A surface that mixes exposed charges with small hydrophobic side chains poses two problems at once: a binder must find partners for the polar groups it covers, and it must fit closely against residues that offer little to grip. This site on a bacterial ABM domain-containing protein is such a surface, mostly helical and bordered by loops and a strand. The binder is an antibody Fv, followed here through a ranked series of variants. Every interface is generated by a model, and every effect on binding is predicted from it rather than measured.

Target: MNYATIWEFLVPEDQQAAFEAAYGPDGPWARLFAQAPGFLEVRLLRSREQAGRYFTIDRWQSAAAFENFKSSFAGEYQALDQQLEGLASSEVPVGAFEEWPGQEDVR

Starting design: VH: QVQLVQSGAEVKKPGASVKVSCKASGYTFLKHYINWVRQAPGQGLEWMGDILPGLDMIQYDKKFQGRVTMTRDTSISTAYMELSRLRSDDTAVYYCARAVAEVGEAISFDVWGQGTTVTVSS VL: DIQMTQSPSFLSASVGDRVTITCRASQGINNGLAWYQQKPEKAPKRLIYAASILQSGVPSRFSGSGSGTEFTLTISSLQPEDFATYYCQQLYGFTYTFGQGTKLEIK

Computed backbone of the complex, before any changes:
Amino acid sequence: MNYATIWEFLVPEDQQAAFEAAYGPDGPWARLFAQAPGFLEVRLLRSREQAGRYFTIDRWQSAAAFENFKSSFAGEYQALDQQLEGLASSEVPVGAFEEWPGQEDVR
Amino acid sequence: QVQLVQSGAEVKKPGASVKVSCKASGYTFLKHYINWVRQAPGQGLEWMGDILPGLDMIQYDKKFQGRVTMTRDTSISTAYMELSRLRSDDTAVYYCARAVAEVGEAISFDVWGQGTTVTVSS
Amino acid sequence: DIQMTQSPSFLSASVGDRVTITCRASQGINNGLAWYQQKPEKAPKRLIYAASILQSGVPSRFSGSGSGTEFTLTISSLQPEDFATYYCQQLYGFTYTFGQGTKLEIK
């Protein structure tokens, strides 16, 4: 099954443009994840109900693919995480999930 | 609708510097990398580096490290590439290009500026 | 850096011919490859991204295939307006590299 991790962020108004650049599908997180076998995509969701509230969904072919990424790219992950420190005022894991089979399993 | 418009042609002497501008419109300037690529007369395309305007994140190809500076001004949605200590073999057309990744797809350059001809001659 | 070797450097063909241009990466790049067409004194134009996805507005006679290290661009029935130079580019790594180009001439 495809595997997804979901995070919730609260982002101050003056940081939202930078946050969206960093955590969006064209940003440095997506670029780093794309180096790893089994990465599928990043999705960035912006709340319509609460300004400055975002979810990220990182999609992988399997939990093993994500674990291999973490071990293989630990240094790059830590460096990027440190570089982006302070963009959000809150960062909370929603959890890790298995995706039910669907059309988006292609590739 | 998405456009990258570059500054005009430049003629420089060896040892000078040149600064090329690339003004973006039709999209959120902060959210996409801008890449710089050059092409010497009769030659292929050569990637020079990129910048993510929203974070001022920059990388340079090793060939240009120490001579190239990439900057941006977010208030006017403009990226800049400056090349110093010019030599005759820096004569080229210089392009800016936007990098995009469609959701779930690999990065590519979807929009290019029109190019800026830089001629370095004594 | 990931090296891109493009072949042939020159290709001469007639209208109606099938033309194939190949590109080889020095290491695996998954589908992180794009193809560009460049006409004289013009900026390059994106033809294909993600190795095989045709840019909107590009004629269906263009197709891309391959993954990993070997990639092809095919023009199934060459037209007079296809006279151009073609470049592959890898966008998998942290730096981006082009093949040296293929100049396609119409006999």

Numbering is sequential along each chain. H: marks the heavy chain, L: marks the light chain, and unprefixed residues belong to the target. At the start, Arg31 forms a salt bridge with H:Asp50 and contacts H:Tyr33 and L:Tyr96. CDR-H2 covers Pro28, CDR-H1 and CDR-H3 hydrogen-bond to Asp26, and CDR-L3 meets Gln35. Each trial mutates the best design so far and is compared with it.

Trial 1 makes L:G32L in CDR-L1, and computed binding goes up sharply. Glycine has no stable contact, while leucine just grazes Ala34. L:Tyr92 loses a backbone hydrogen bond to Gln35, and L:Phe94 loses its packing there. These contacts do not explain so large a gain. The mutation is carried forward.

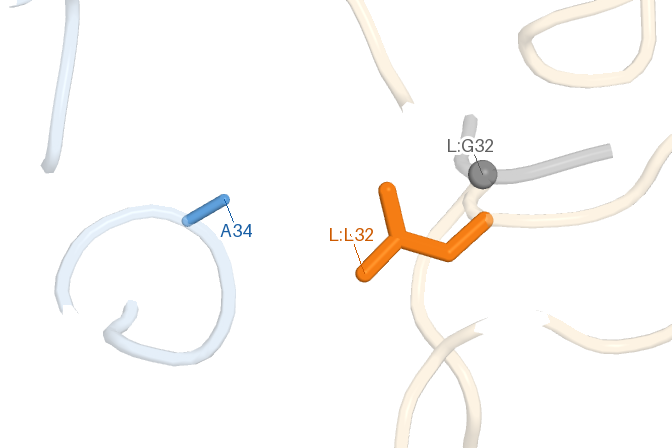
L:G32L beside Ala34, with the old side chain in gray, the new one in orange and target residues in blue. Dashes in these pictures mark polar contacts in a single prediction; a bond that most other predictions lack is treated as absent in the text.

Trial 2, H:Y33R in CDR-H1, ranks far lower. Tyrosine rests against Gly27 and Arg31, whereas the arginine variant cannot be placed reliably. Losing the ring and bringing a positive charge near Arg31 could both contribute.

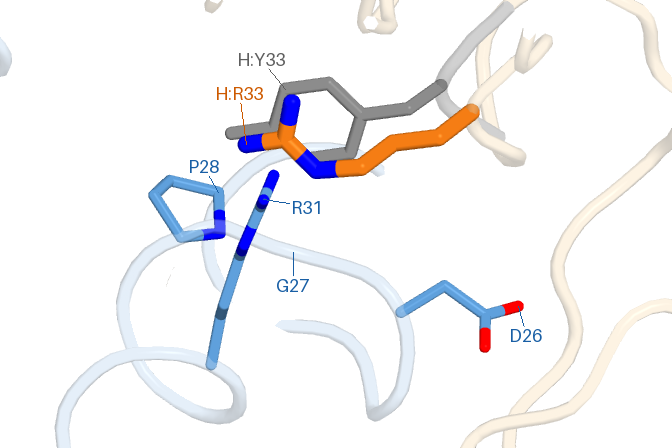
H:Y33R with Asp26, Gly27, Pro28 and Arg31.

In trial 3, H:Y33S is expected to give a weaker binder. Serine makes no lasting contact, probably because it is too short to reach Gly27 and Arg31. New contacts elsewhere, including a hydrogen bond from H:His32 to Asp26, do not compensate, so tyrosine stays.

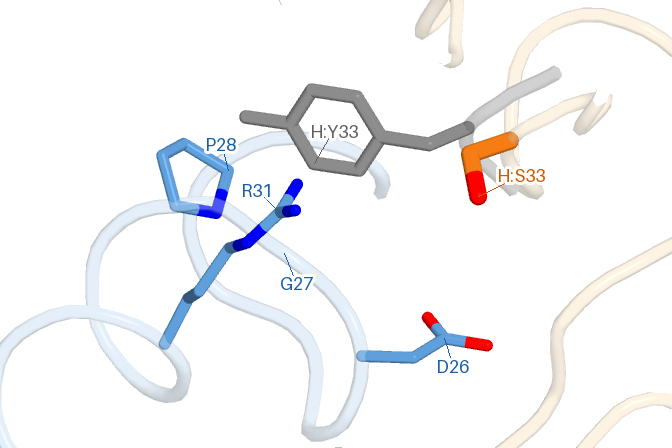
H:Y33S near the stretch from Asp26 to Pro28, and Arg31.

Trial 4 brings L:Y96G to CDR-L3, and the ranking hardly moves. Glycine gives up tyrosine's hydrogen bond and packing with Arg31, which suggests that the partners of this arginine are not equally important. The mutation is not kept.

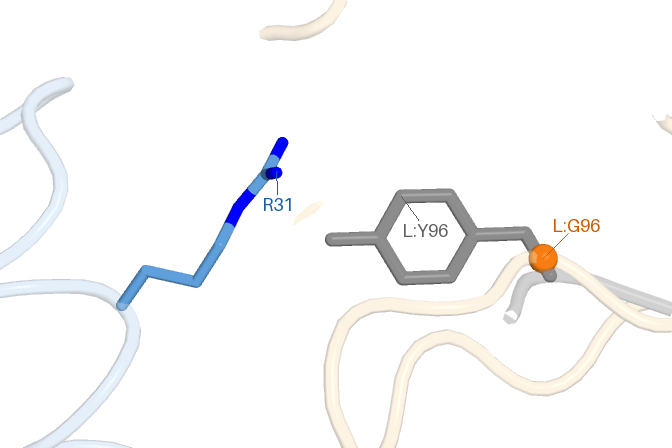
L:Y96G next to Arg31.

With L:L32R in trial 5, computed binding goes down. Arginine brushes Ala34, as leucine does, and also Phe39. The Gln35 contacts lost in trial 1 return, while H:Leu55 leaves Leu87. A charge may be poorly suited to these nonpolar neighbours, and leucine is retained.

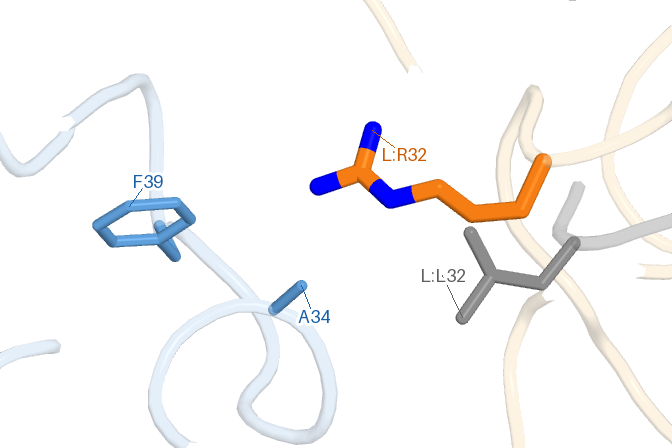
L:L32R with Ala34 and Phe39.

Trial 6, H:G54L in CDR-H2, is far inferior by the score. Glycine lies just within reach of Ala18 and Ala21, and modelling gives no dependable arrangement for leucine. There may be no room for a side chain, or the loop may need a backbone shape that glycine adopts easily. Glycine stays.

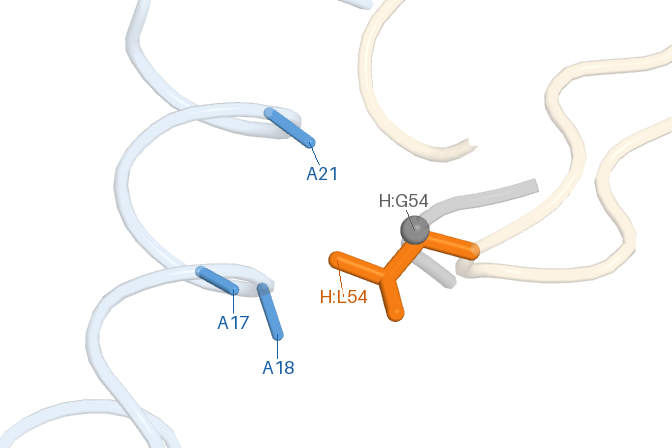
H:G54L facing Ala17, Ala18 and Ala21.

Trial 7 introduces H:A101I in CDR-H3 and ranks higher. Isoleucine keeps alanine's backbone hydrogen bond to Asp26 and adds packing against Asp26, Ala30 and Arg31. The branched side chain probably fills space along the helix that a methyl group leaves empty. H:Tyr33 also gains contact with Pro28 and a hydrogen bond to Arg31, though L:Tyr92 and L:Tyr96 lose some packing. This becomes the best design so far.

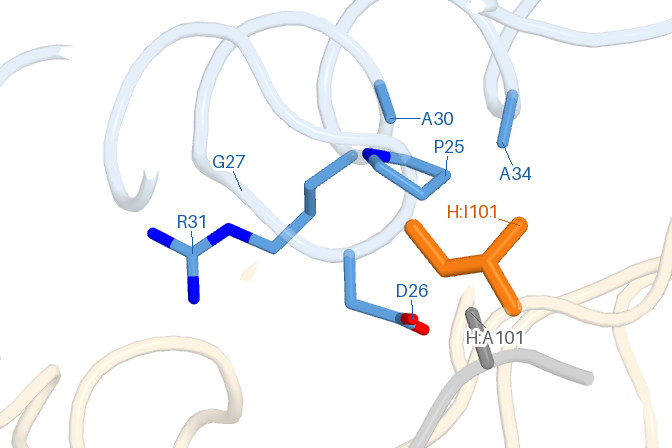
H:A101I among target residues including Asp26, Ala30 and Arg31.

L:F94S, in trial 8, leaves computed binding about the same. The CDR-L3 phenylalanine lies against the target's Arg31, Leu32 and Gln35, and serine holds none of these contacts. The contacts do not explain why this costs so little. Phenylalanine remains.

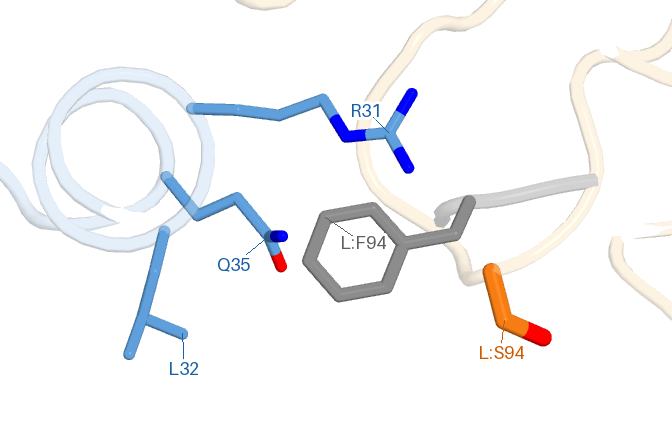
L:F94S with the target's Arg31, Leu32 and Gln35.

Trial 9, L:Y92F in the same loop, ranks about level. Tyrosine's backbone hydrogen bond to Gln35 gives way to a glancing contact from phenylalanine. Neither that bond nor the hydroxyl appears decisive, and the mutation is set aside.

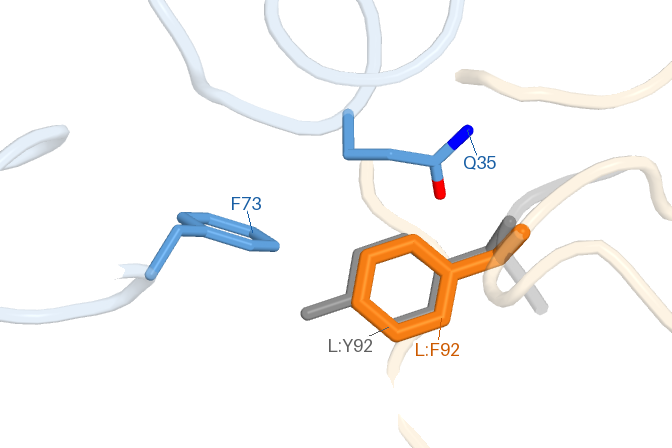
L:Y92F near Gln35 and Phe73.

Trial 10 makes H:E105G in CDR-H3, and the result is expected to be a stronger binder. Glutamate pairs with Arg107 in the starting design but has no consistent partner by this stage. Glycine sits lightly against Ala34, Phe39 and Leu40, while H:Ile107 gains contact with Ala34 and H:Val103 leaves Glu41. Removing an unpaired charge and its bulk may let the loop settle against this nonpolar patch. The mutation is kept.

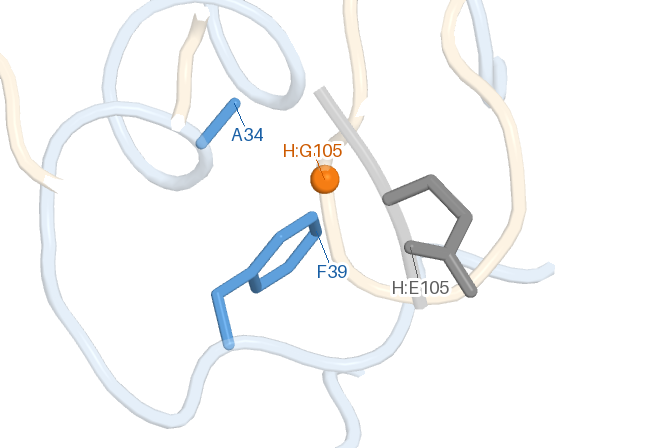
H:E105G beside Ala34 and Phe39.

Next door, H:G104I in trial 11 makes no real difference to the ranking. Both residues form a main-chain hydrogen bond with the backbone of Leu40, in the target's strand. Such a bond needs no particular side chain, which may explain the tolerance. Glycine stays.

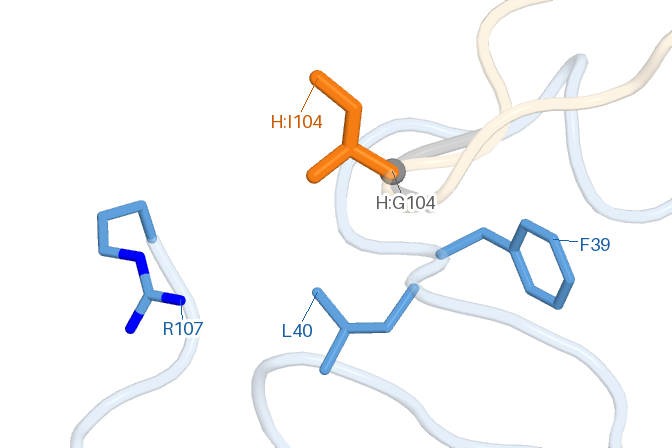
H:G104I with Phe39, Leu40 and Arg107.

Trial 12 repeats L:Y92F, now with H:Gly105 present, and computed binding is again essentially unchanged. Either ring rests against Gln35, and this time phenylalanine adds a backbone hydrogen bond to it. That bond has now been lost and gained with little effect. Tyrosine is retained.

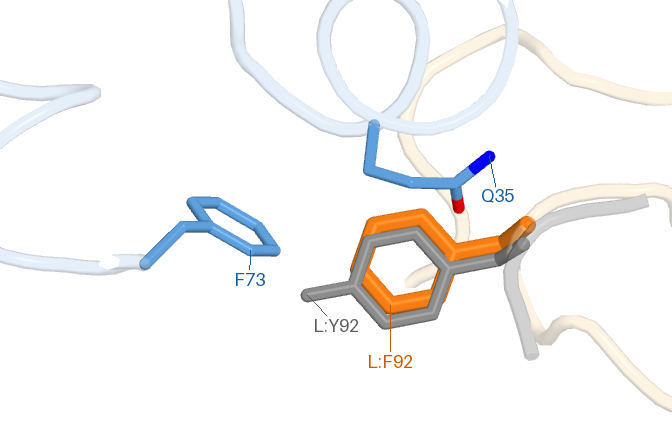
L:Y92F shown with Gln35 and Phe73.

In trial 13, H:G104W is about equal by the score. Tryptophan preserves the backbone bond to Leu40 and adds packing against Leu40 and Gln61. The extra contact brings no evident benefit, so the mutation is not carried forward.

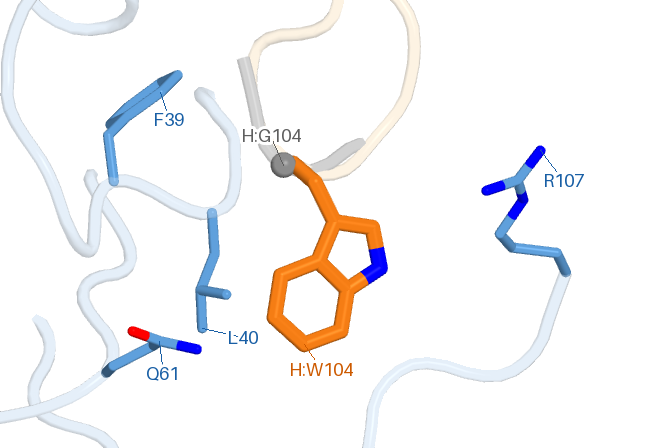
H:G104W with Phe39, Leu40, Gln61 and Arg107.

Trial 14, H:G105Y, ranks lower. Of glycine's light contacts with Ala34, Phe39 and Leu40, tyrosine keeps only the first, and H:Ile107 comes away from Ala34. Contacts appear elsewhere, at Gln83, Glu41 and Pro37, but the ring plausibly props this part of the loop off the surface. Glycine remains.

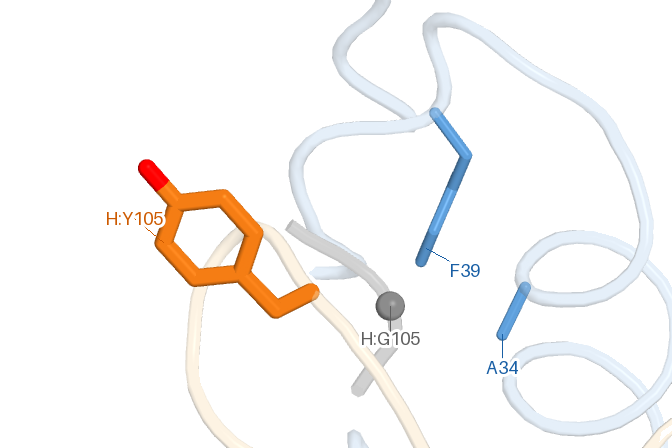
H:G105Y next to Ala34 and Phe39.

Trial 15 reverses a charge in CDR-H1 with H:K31D, and computed binding goes up. Lysine's salt bridge to Glu20 is replaced by faint contacts with Glu20, Ala21, Asp26 and Gly27. Charge pairing alone would predict the opposite outcome. The benefit may be indirect, since L:Gly93 gains a backbone hydrogen bond to Gln35 and H:Leu55 trades Pro28 for Leu84, but the cause is unclear. Aspartate is carried forward.

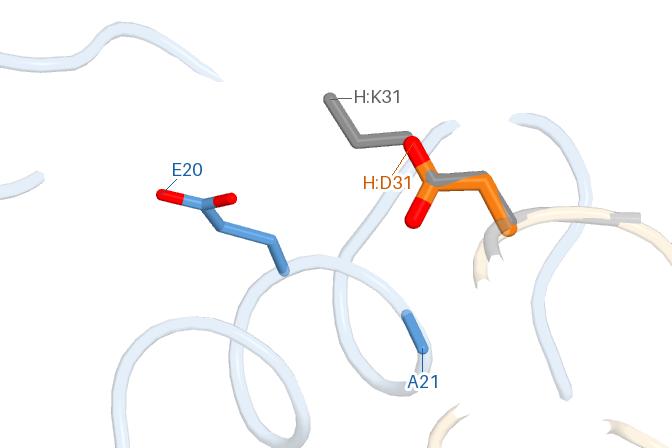
H:K31D beside Glu20 and Ala21.

With H:G104N in trial 16, the ranking holds steady. Asparagine keeps glycine's backbone bond to Leu40, as isoleucine and tryptophan do, supporting the idea that this position works through its main chain. The design is left as it is.

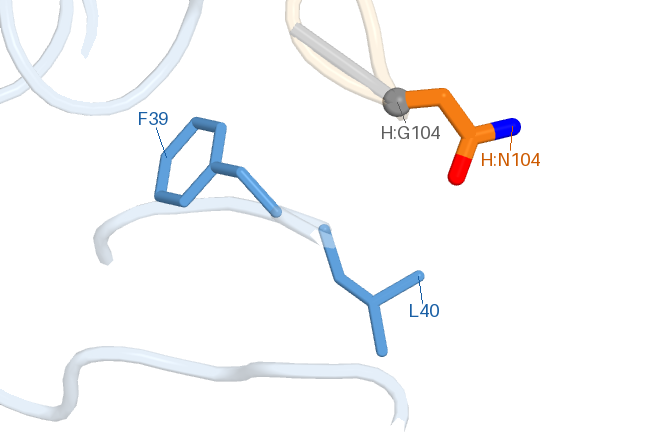
H:G104N with Phe39 and Leu40.

Trial 17, H:G105M, is expected to be a weaker binder. Methionine retains only a slight touch on Leu40, and H:Ile107 shifts from Ala34 to Arg31. Glutamate, tyrosine and methionine differ in chemistry, yet all trail glycine and all lack the contact between H:Ile107 and Ala34. Size or backbone freedom is therefore the likelier issue, and glycine is kept.

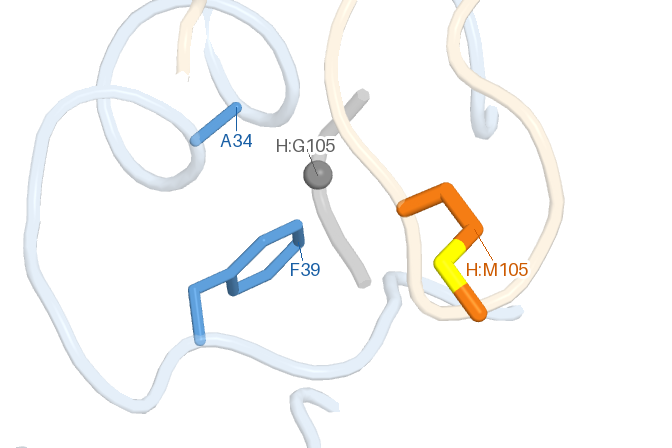
H:G105M near Ala34 and Phe39.

In trial 18, H:Y33L sends computed binding down steeply. Leucine still meets Arg31 but lacks tyrosine's hydrogen bond to it and its packing against Gly27 and Pro28. The bond from L:Gly93 to Gln35 also disappears. Hydrophobicity alone seems unable to replace a flat ring with a polar tip, so tyrosine stays.

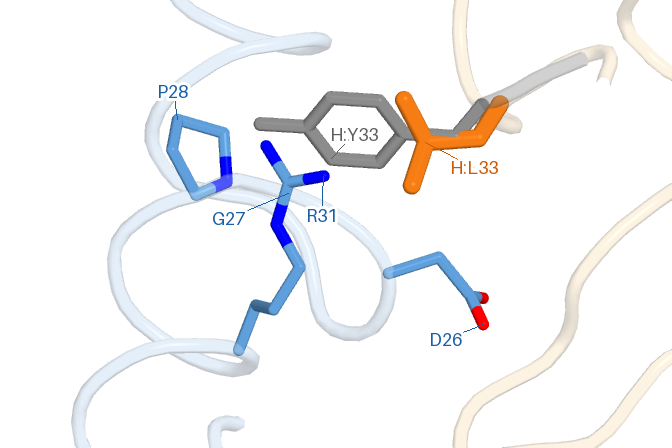
H:Y33L with Asp26, Gly27, Pro28 and Arg31.

The best design overall carries L:G32L + H:A101I + H:E105G + H:K31D. It ranks far higher than the start, and its interface is predicted with confidence.

Final design: VH: QVQLVQSGAEVKKPGASVKVSCKASGYTFLDHYINWVRQAPGQGLEWMGDILPGLDMIQYDKKFQGRVTMTRDTSISTAYMELSRLRSDDTAVYYCARAVIEVGGAISFDVWGQGTTVTVSS VL: DIQMTQSPSFLSASVGDRVTITCRASQGINNLLAWYQQKPEKAPKRLIYAASILQSGVPSRFSGSGSGTEFTLTISSLQPEDFATYYCQQLYGFTYTFGQGTKLEIK

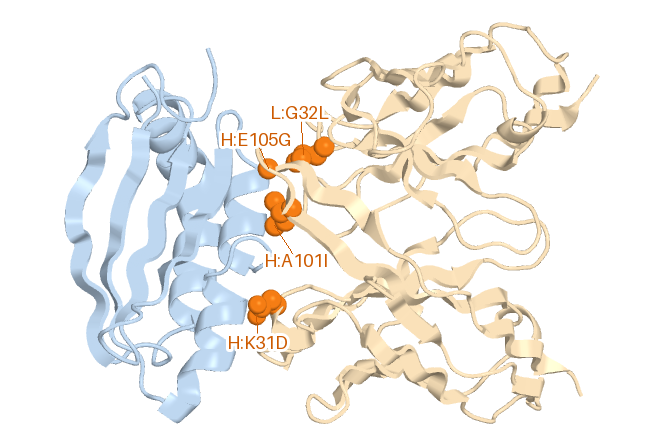
The final complex, with the target in pale blue, the binder in pale orange and side chains that differ from the start as orange spheres.

The predictions favor a binder centred on the target's stretch from Asp26 to Gln35. H:Tyr33 covers Gly27 and Pro28 and hydrogen-bonds to Arg31, while the branched hydrophobic H:Ile101 fits against Asp26, Ala30 and Arg31. In the model, H:Asp50 pairs with Arg31, and H:Leu52, H:Leu55 and H:Met57 cover the nonpolar surface around Pro28 and Leu84, although no trial tests those positions. Leucine is preferred to glycine or arginine at L:32, near Ala34 and Gln35, and aspartate to lysine at H:31.

The changes to avoid, by the same predictions, are replacing H:Tyr33 with a small, aliphatic or basic residue, putting a positive charge at L:32, and adding bulk at H:Gly54 or H:Gly105. There is more freedom at H:104, where every residue tried keeps the backbone bond to Leu40, and in CDR-L3, which tolerates losing the hydroxyl at L:92 or the ring at L:94 or L:96, one at a time.